The target was Rof, a transcriptional antiterminator from Oceanospirillales. Its site is a mostly helical surface where acidic side chains lie beside a hydrophobic patch.

The target sequence, which may be one domain of the protein: MPDADPFILDCDLHDYLEIACLFHYRVRLILTDQAPVEGVARTTLTESGSREWLRLDIGSEHRDIELHRLKQLEVLTPNARFREVRFR

The starting design, an 85-residue minibinder: NKNFSLADISKLKGAKDRAEIKVEGLEENPDVKIAERLKERAQSLRQQYKDTDPDIRKKFEKLDIEIMELVAKIEAMAAAIAANN

Here is the predicted structure of the unmutated complex.
């Protein structure tokens, strides 16, 4: 599995991120080579060069997580429309 | 691809379900691009299912009807909003 290629997020996975942001789900993100992060999904951001980020609210601050680092998203908000998405 | 199958139908069903969820969250101002993207995905599969097992073809045809109904709903909502400003 080559990890050096540009990461292009599948449309299905992007849909789940949009839903999480739309409903402000609290999520736990399992990341490559980093500790998990918890927070409220706020929005996705796209920079030039097609790098995409998920903005996560953590208390009174935010953290932008590049999508290519996502392994898994777990939804912690009760009664959400989905529970878990694997990216890698 | 020759692997058109239940997996392709399942992915399209998931896309339709997620589109419904997004429309629910945007009920006051639906984004017609949701309908456009969903139509494009269904159309791609329509081109591939000609030689598909009859049971798979029936599942696709049922799902295609459901998709077109959702698309019509989204477009009608958007047209109503445009007419009312």
């Amino acid at each position: 599995m080559p990890d050096a290629d540009p990461f292009i997020l599948d449309c299905d996975l992007h849909d789940y991120l949009e839903i999480a942001c739309l409903f402000h789900y609290r999520v736990r993100l399992i990341l490559t080579d980093q500790a998990p992060v918890e927070g409220v999904a706020r929005t996705t951001l796209t920079e030039s060069g097609s790098r995409e980020w998920l903005r996560l609210d953590i208390g009174s601050e935010h953290r932008d997580i590049e999508l290519h680092r996502l392994k898994q998203l777990e939804v912690l908000t009760p009664n959400a429309r989905f529970r878990e998405v694997r990216f890698r | 691809n020759k692997n058109f199958s239940l997996a392709d139908i399942s992915k399209l069903k998931g896309a339709k379900d997620r589109a419904e969820i997004k429309v629910e969250g945007l009920e006051e101002n639906p984004d017609v691009k949701i309908a456009e993207r969903l139509k494009e995905r269904a159309q791609s599969l329509r081109q591939q299912y000609k030689d598909t097992d009859p049971d798979i073809r029936k599942k696709f045809e049922k799902l295609d009807i459901e998709i077109m109904e959702l698309v019509a709903k989204i477009e009608a909502m958007a047209a109503a909003i445009a007419a009312n400003n």

The site's acidic residues include D12, D15 and E18, while I19, L22 and F23 form the hydrophobic patch, with R81 on a nearby loop. A script chose the changes, and each mutant was compared with the working design, meaning the best one so far. All structures and binding effects here were computed, and would need experiments to confirm them.

The first mutant combined R18F, I21W and E24D in the binder's first helix. R18 had lain against the target's D12, D15, Y16 and I19, forming salt bridges to both aspartates and a hydrogen bond to the tyrosine. I21 had rested on target I19, F23 and R81, and E24 had paired with that arginine. The changes were predicted to leave a far poorer binder, with no reliable placement on the target. Lost charge pairing and an oversized tryptophan were both plausible causes.

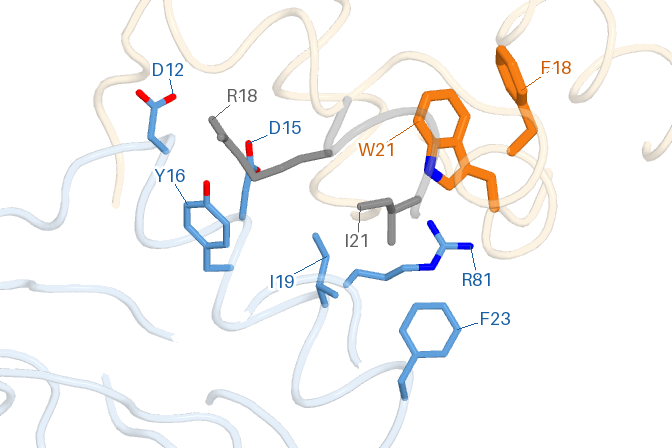
R18F and I21W overlaid on the earlier pose, with old side chains gray, new ones orange, and target D12, D15, Y16, I19, F23 and R81 blue. In every panel, a dashed line is a polar contact in that particular model; a bond that most other predictions lack is treated as absent in the text.

K11N altered a first-helix lysine with no steady target contact, while R41K replaced a second-helix arginine paired with target D12. After these changes, predicted affinity was lower. N11 made no lasting contact and K41 kept the salt bridge, so the contacts did not explain the drop.

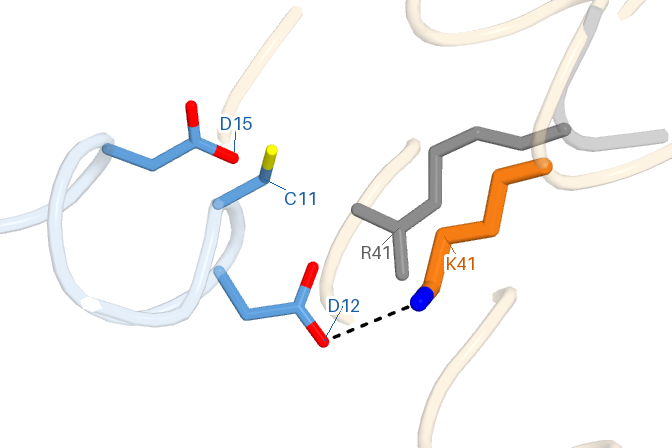
R41K beside target C11, D12 and D15.

K22R and L26F came together in the first helix. K22 had bridged target D15 and E18, and L26 had leaned on target L22. In this mutant, modelled recognition of the target was poorer. R22 kept the D15 bridge and lay against target E18 and I19 but lost the E18 bridge, while F26 only grazed target L22. Either weakened interaction could have been responsible.

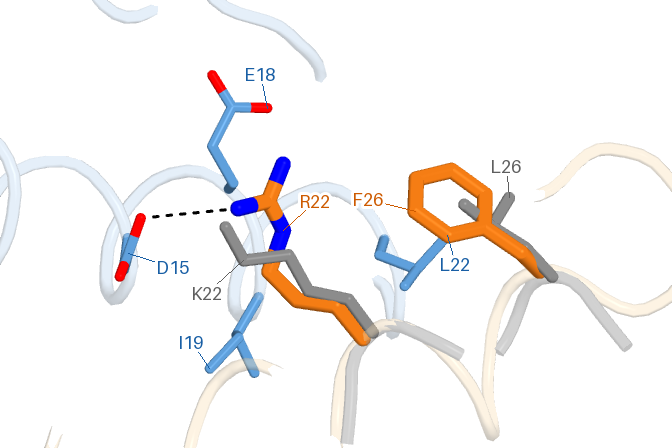
K22R and L26F with target D15, E18, I19 and L22.

The next mutant joined I21Q to K22R and L26F, so it also replaced the isoleucine lying on target I19, F23 and R81. Computed binding strength shrank sharply, and no dependable complex emerged. Since the other two changes had cost less on their own, polar glutamine probably suited the hydrophobic patch badly.

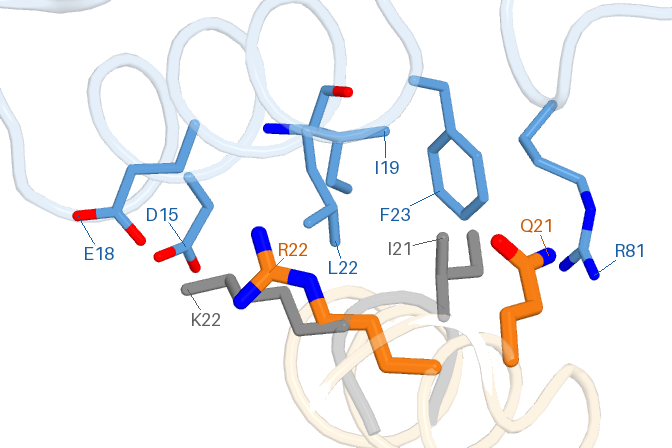
I21Q and K22R overlaid on the earlier pose, near target D15, E18, I19 and F23.

R18Y, I21Q and K22Y replaced two basic residues facing target D12, D15 and E18, along with the isoleucine on the hydrophobic patch. The prediction was a much poorer binder whose position was uncertain. Tyrosine can donate a hydrogen bond but has no positive charge, so lost salt bridges may have compounded the loss of hydrophobic contact.

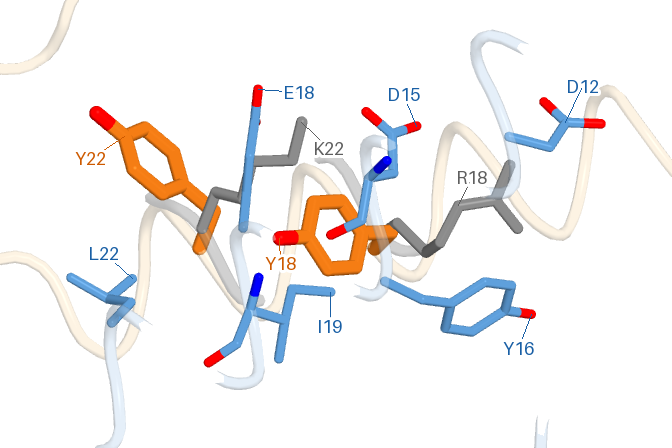
R18Y and K22Y on the earlier pose, with target D12, D15, Y16 and E18.

E24P and G25S changed neighbors in the first helix. E24 had paired with target R81, and G25 had just brushed target L22 and F23. Expected affinity was far lower, and the binder could not be placed with confidence. Proline may have disrupted the helix as well as removing the charge, or serine may have crowded a close approach.

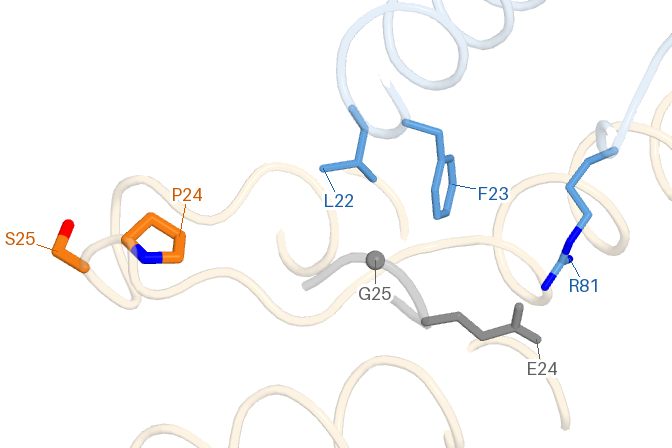
E24P and G25S on the earlier pose, beside target L22, F23 and R81.

K11R, R18H and K22R changed one lysine without a steady partner and two residues that bridged target D12, D15 and E18. Predicted recognition was much poorer, with no trustworthy contacts to inspect. Histidine is shorter than arginine and mostly neutral, making it a likely mismatch for the aspartates, though its effect was not isolated.

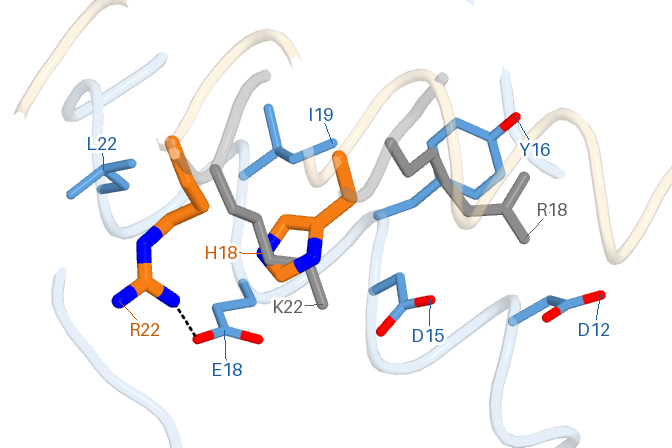
R18H and K22R with target D12, D15, Y16 and E18.

R18E and E24A replaced the binder's arginine at target D12 and D15 and its glutamate at target R81. Modelled binding weakened greatly, leaving no clear bound arrangement. A glutamate at position 18 would probably repel the aspartates, and alanine could not form a salt bridge.

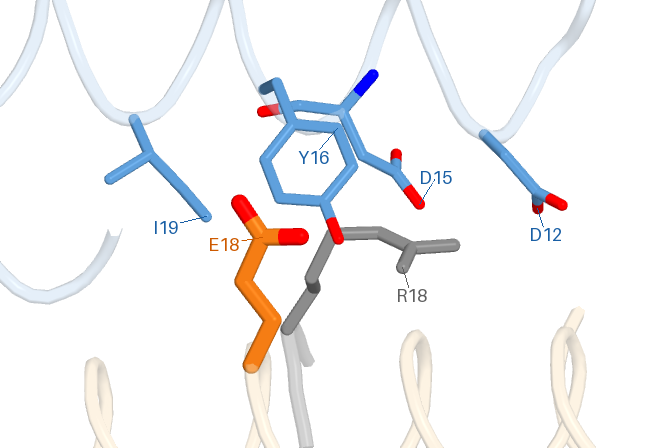
R18E overlaid on the earlier pose, among target D12, D15, Y16 and I19.

I21D and R41H changed the residue on the hydrophobic patch and the second-helix partner of target D12. Together they were predicted to make a far poorer binder, without a settled position. Burying aspartate against nonpolar side chains is costly, and histidine probably gave up the salt bridge too.

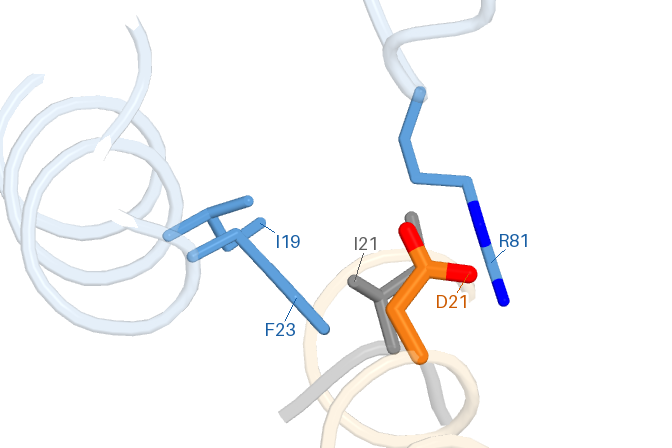
I21D on the earlier pose, facing target I19, F23 and R81.

R18K, K22H and R41D altered the binder's salt-bridge partners for target D12, D15 and E18 all at once. Afterward, computed affinity was much lower and the complex was poorly defined. Lysine preserved a positive charge, but histidine and aspartate likely left this face ill matched to an acidic surface.

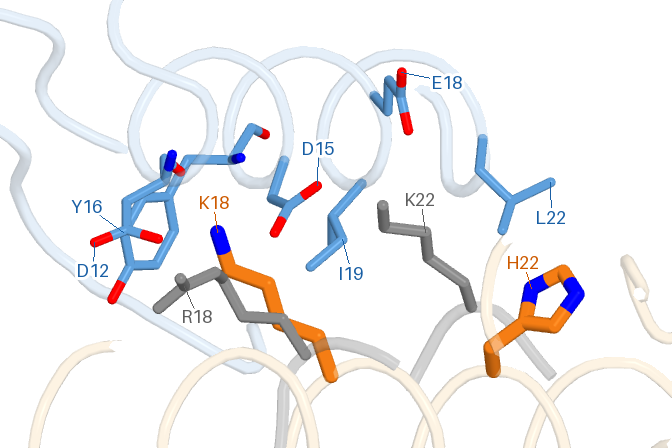
R18K and K22H on the earlier pose, near target D12, D15, Y16 and E18.

I21D, K22H and L26Y ran along the first helix, where the old residues had covered the target's hydrophobic patch and bridged its D15 and E18. Recognition was predicted to be far poorer, and no convincing placement was found. A charge arriving at the nonpolar patch while another left the acidic one could account for that.

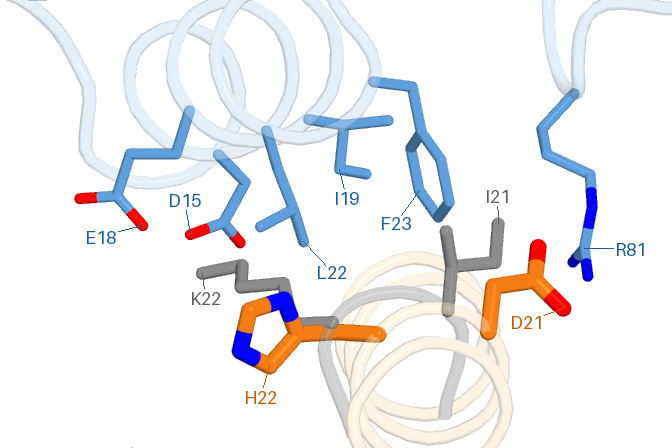
K22H and I21D on the earlier pose, with target D15, E18, I19 and F23.

R18E and R41I replaced both binder arginines that had paired with target D12. Estimated binding strength fell steeply, with no reliable structure of the complex. That aspartate would have lost its positive partners and gained a negative neighbor, a probable source of repulsion.

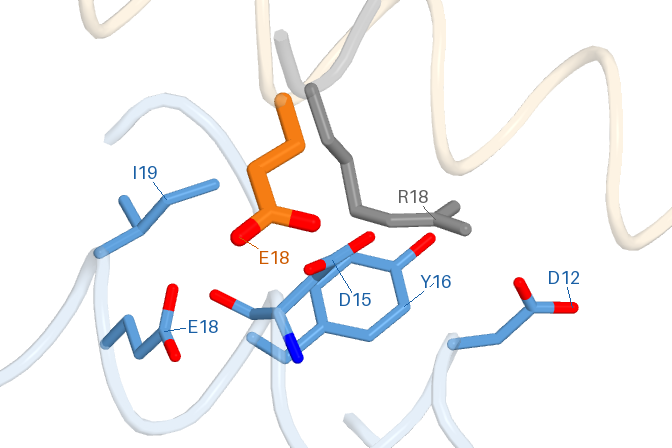
R18E on the earlier pose, beside target D12, D15, Y16, E18 and I19.

D8N, R41F and D51E fell in the first helix, the second helix and a loop, respectively. Only R41 had held a steady contact, its bridge to target D12. The modelled result was a poorer binder. None of the new residues engaged the target consistently, and binder R18 lost its hydrogen bond to target Y16. The missing salt bridge was the simplest explanation, although the other changes could have contributed.

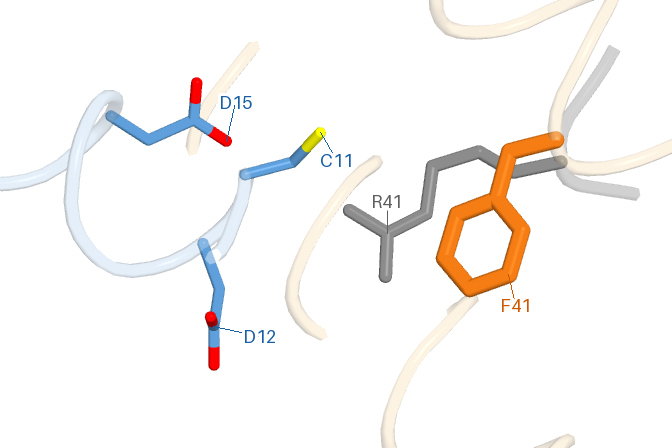
R41F near target C11, D12 and D15.

I21Y and L26Q replaced the aliphatic side chains resting on target I19, F23 and R81 and on target L22, respectively. Predicted affinity was far lower, and the binding geometry was uncertain. Tyrosine may have been too bulky for its spot, or glutamine too polar to substitute for leucine.

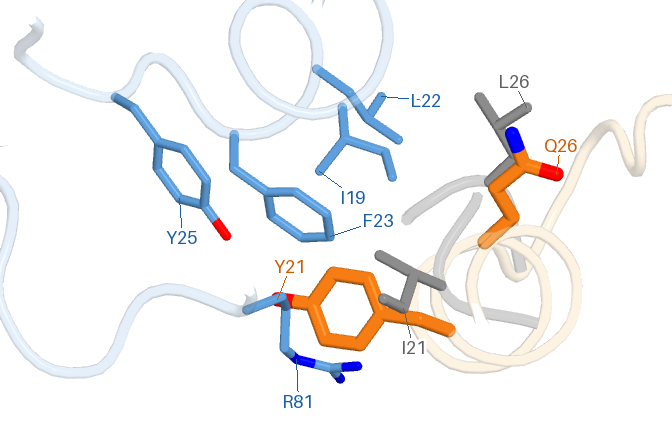
I21Y and L26Q on the earlier pose, with target I19, L22, F23 and R81.

R18Q and L26I changed the arginine spanning target D12, D15, Y16 and I19 and the leucine against target L22. Computed recognition was much poorer, with no dependable placement. Isoleucine remained hydrophobic while glutamine gave up the charge, so R18Q seemed the likelier cause, though the altered branching might also have mattered.

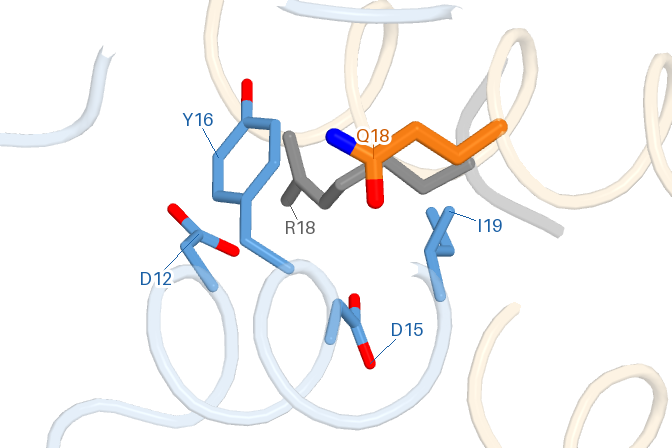
R18Q overlaid on the earlier pose, near target D12, D15, Y16 and I19.

K11R and D64E changed residues in the first and third helices, neither of which had touched the target steadily. Predicted binding strength grew, and this mutant replaced the starting sequence as the working design. R11 lightly brushed target D12, E64 had no lasting contact, and binder K22 now nestled against target E18. Arginine's longer reach toward the acidic patch may have helped, but the two changes were not separated.

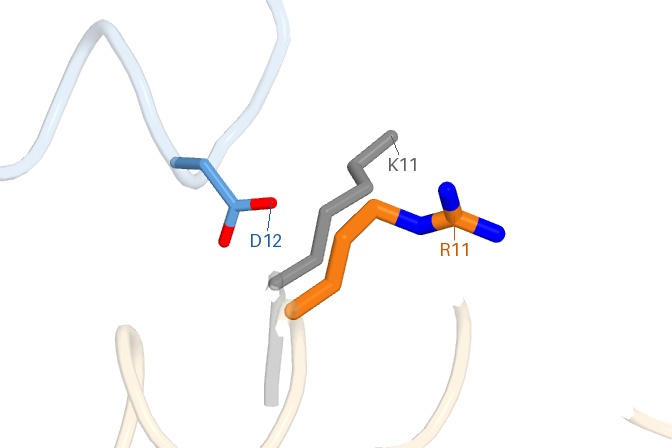
K11R beside target D12.

With K11R and D64E carried forward, the next mutant added F4E in a loop, E27R in the first helix and D55E in the third. None of the old residues had a steady target contact. The changes were predicted to make a far better binder, and were kept. The new side chains had no steady partners either, but contacts appeared along the binder's second helix: K33 hydrogen-bonded to the backbone of target T44, I34 settled against target L22, and R37 hydrogen-bonded to target H14. The changes may have shifted how that helix sat, an indirect effect that could not be assigned to any one of them.

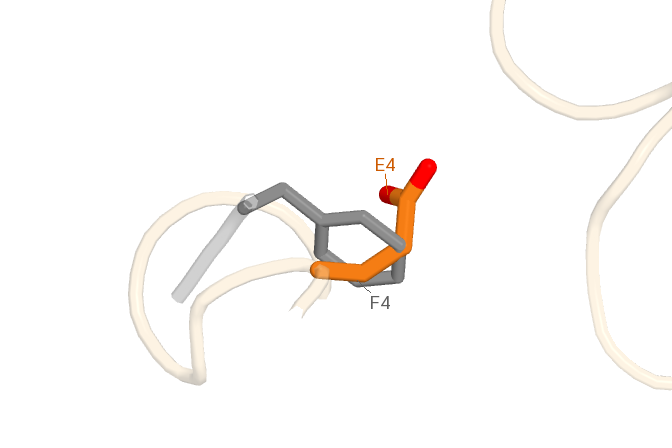
F4E, with no target residue close enough to be drawn.

The best design overall thus carried F4E, K11R, E27R, D55E and D64E, and was predicted to bind far better than the start.

Its sequence: NKNESLADISRLKGAKDRAEIKVEGLRENPDVKIAERLKERAQSLRQQYKDTDPEIRKKFEKLEIEIMELVAKIEAMAAAIAANN

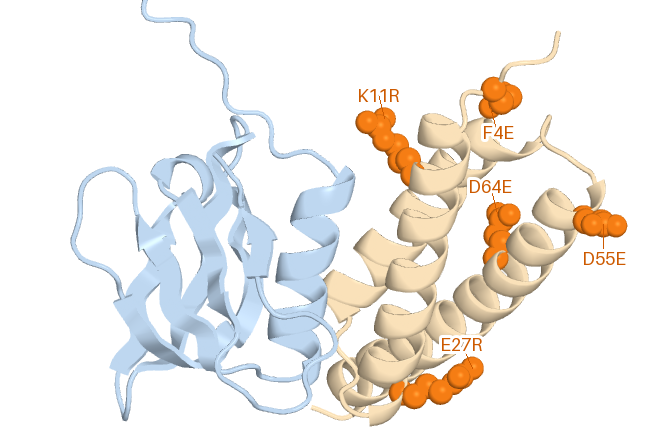
The final complex, with the target pale blue, the binder pale orange and side chains that differ from the start as orange spheres.

For this target, the predictions favored positive charge facing the acidic patch. In the final model, binder R18 and R41 each bridged target D12 and D15, K22 bridged target D15 and E18, and R37 paired with target E18 and E52 while hydrogen-bonding to H14. Beside those charges, the predictions favored medium-sized aliphatic side chains, with binder I21 on target I19 and F23, and binder L26 and I34 on target L22. Binder E24 supplied an acidic partner for target R81, while binder N29 and K33 hydrogen-bonded to the target backbone at L22 and T44.

Every mutant that altered binder position 18, 21, 22, 24, 26 or 41 was predicted to bind worse, even with conservative swaps, although each carried several changes. The models argued most strongly against combinations that replaced R18, put a polar, charged or aromatic residue at 21, or set proline and serine at 24 and 25. They favored leaving that core intact and varying the positions around it.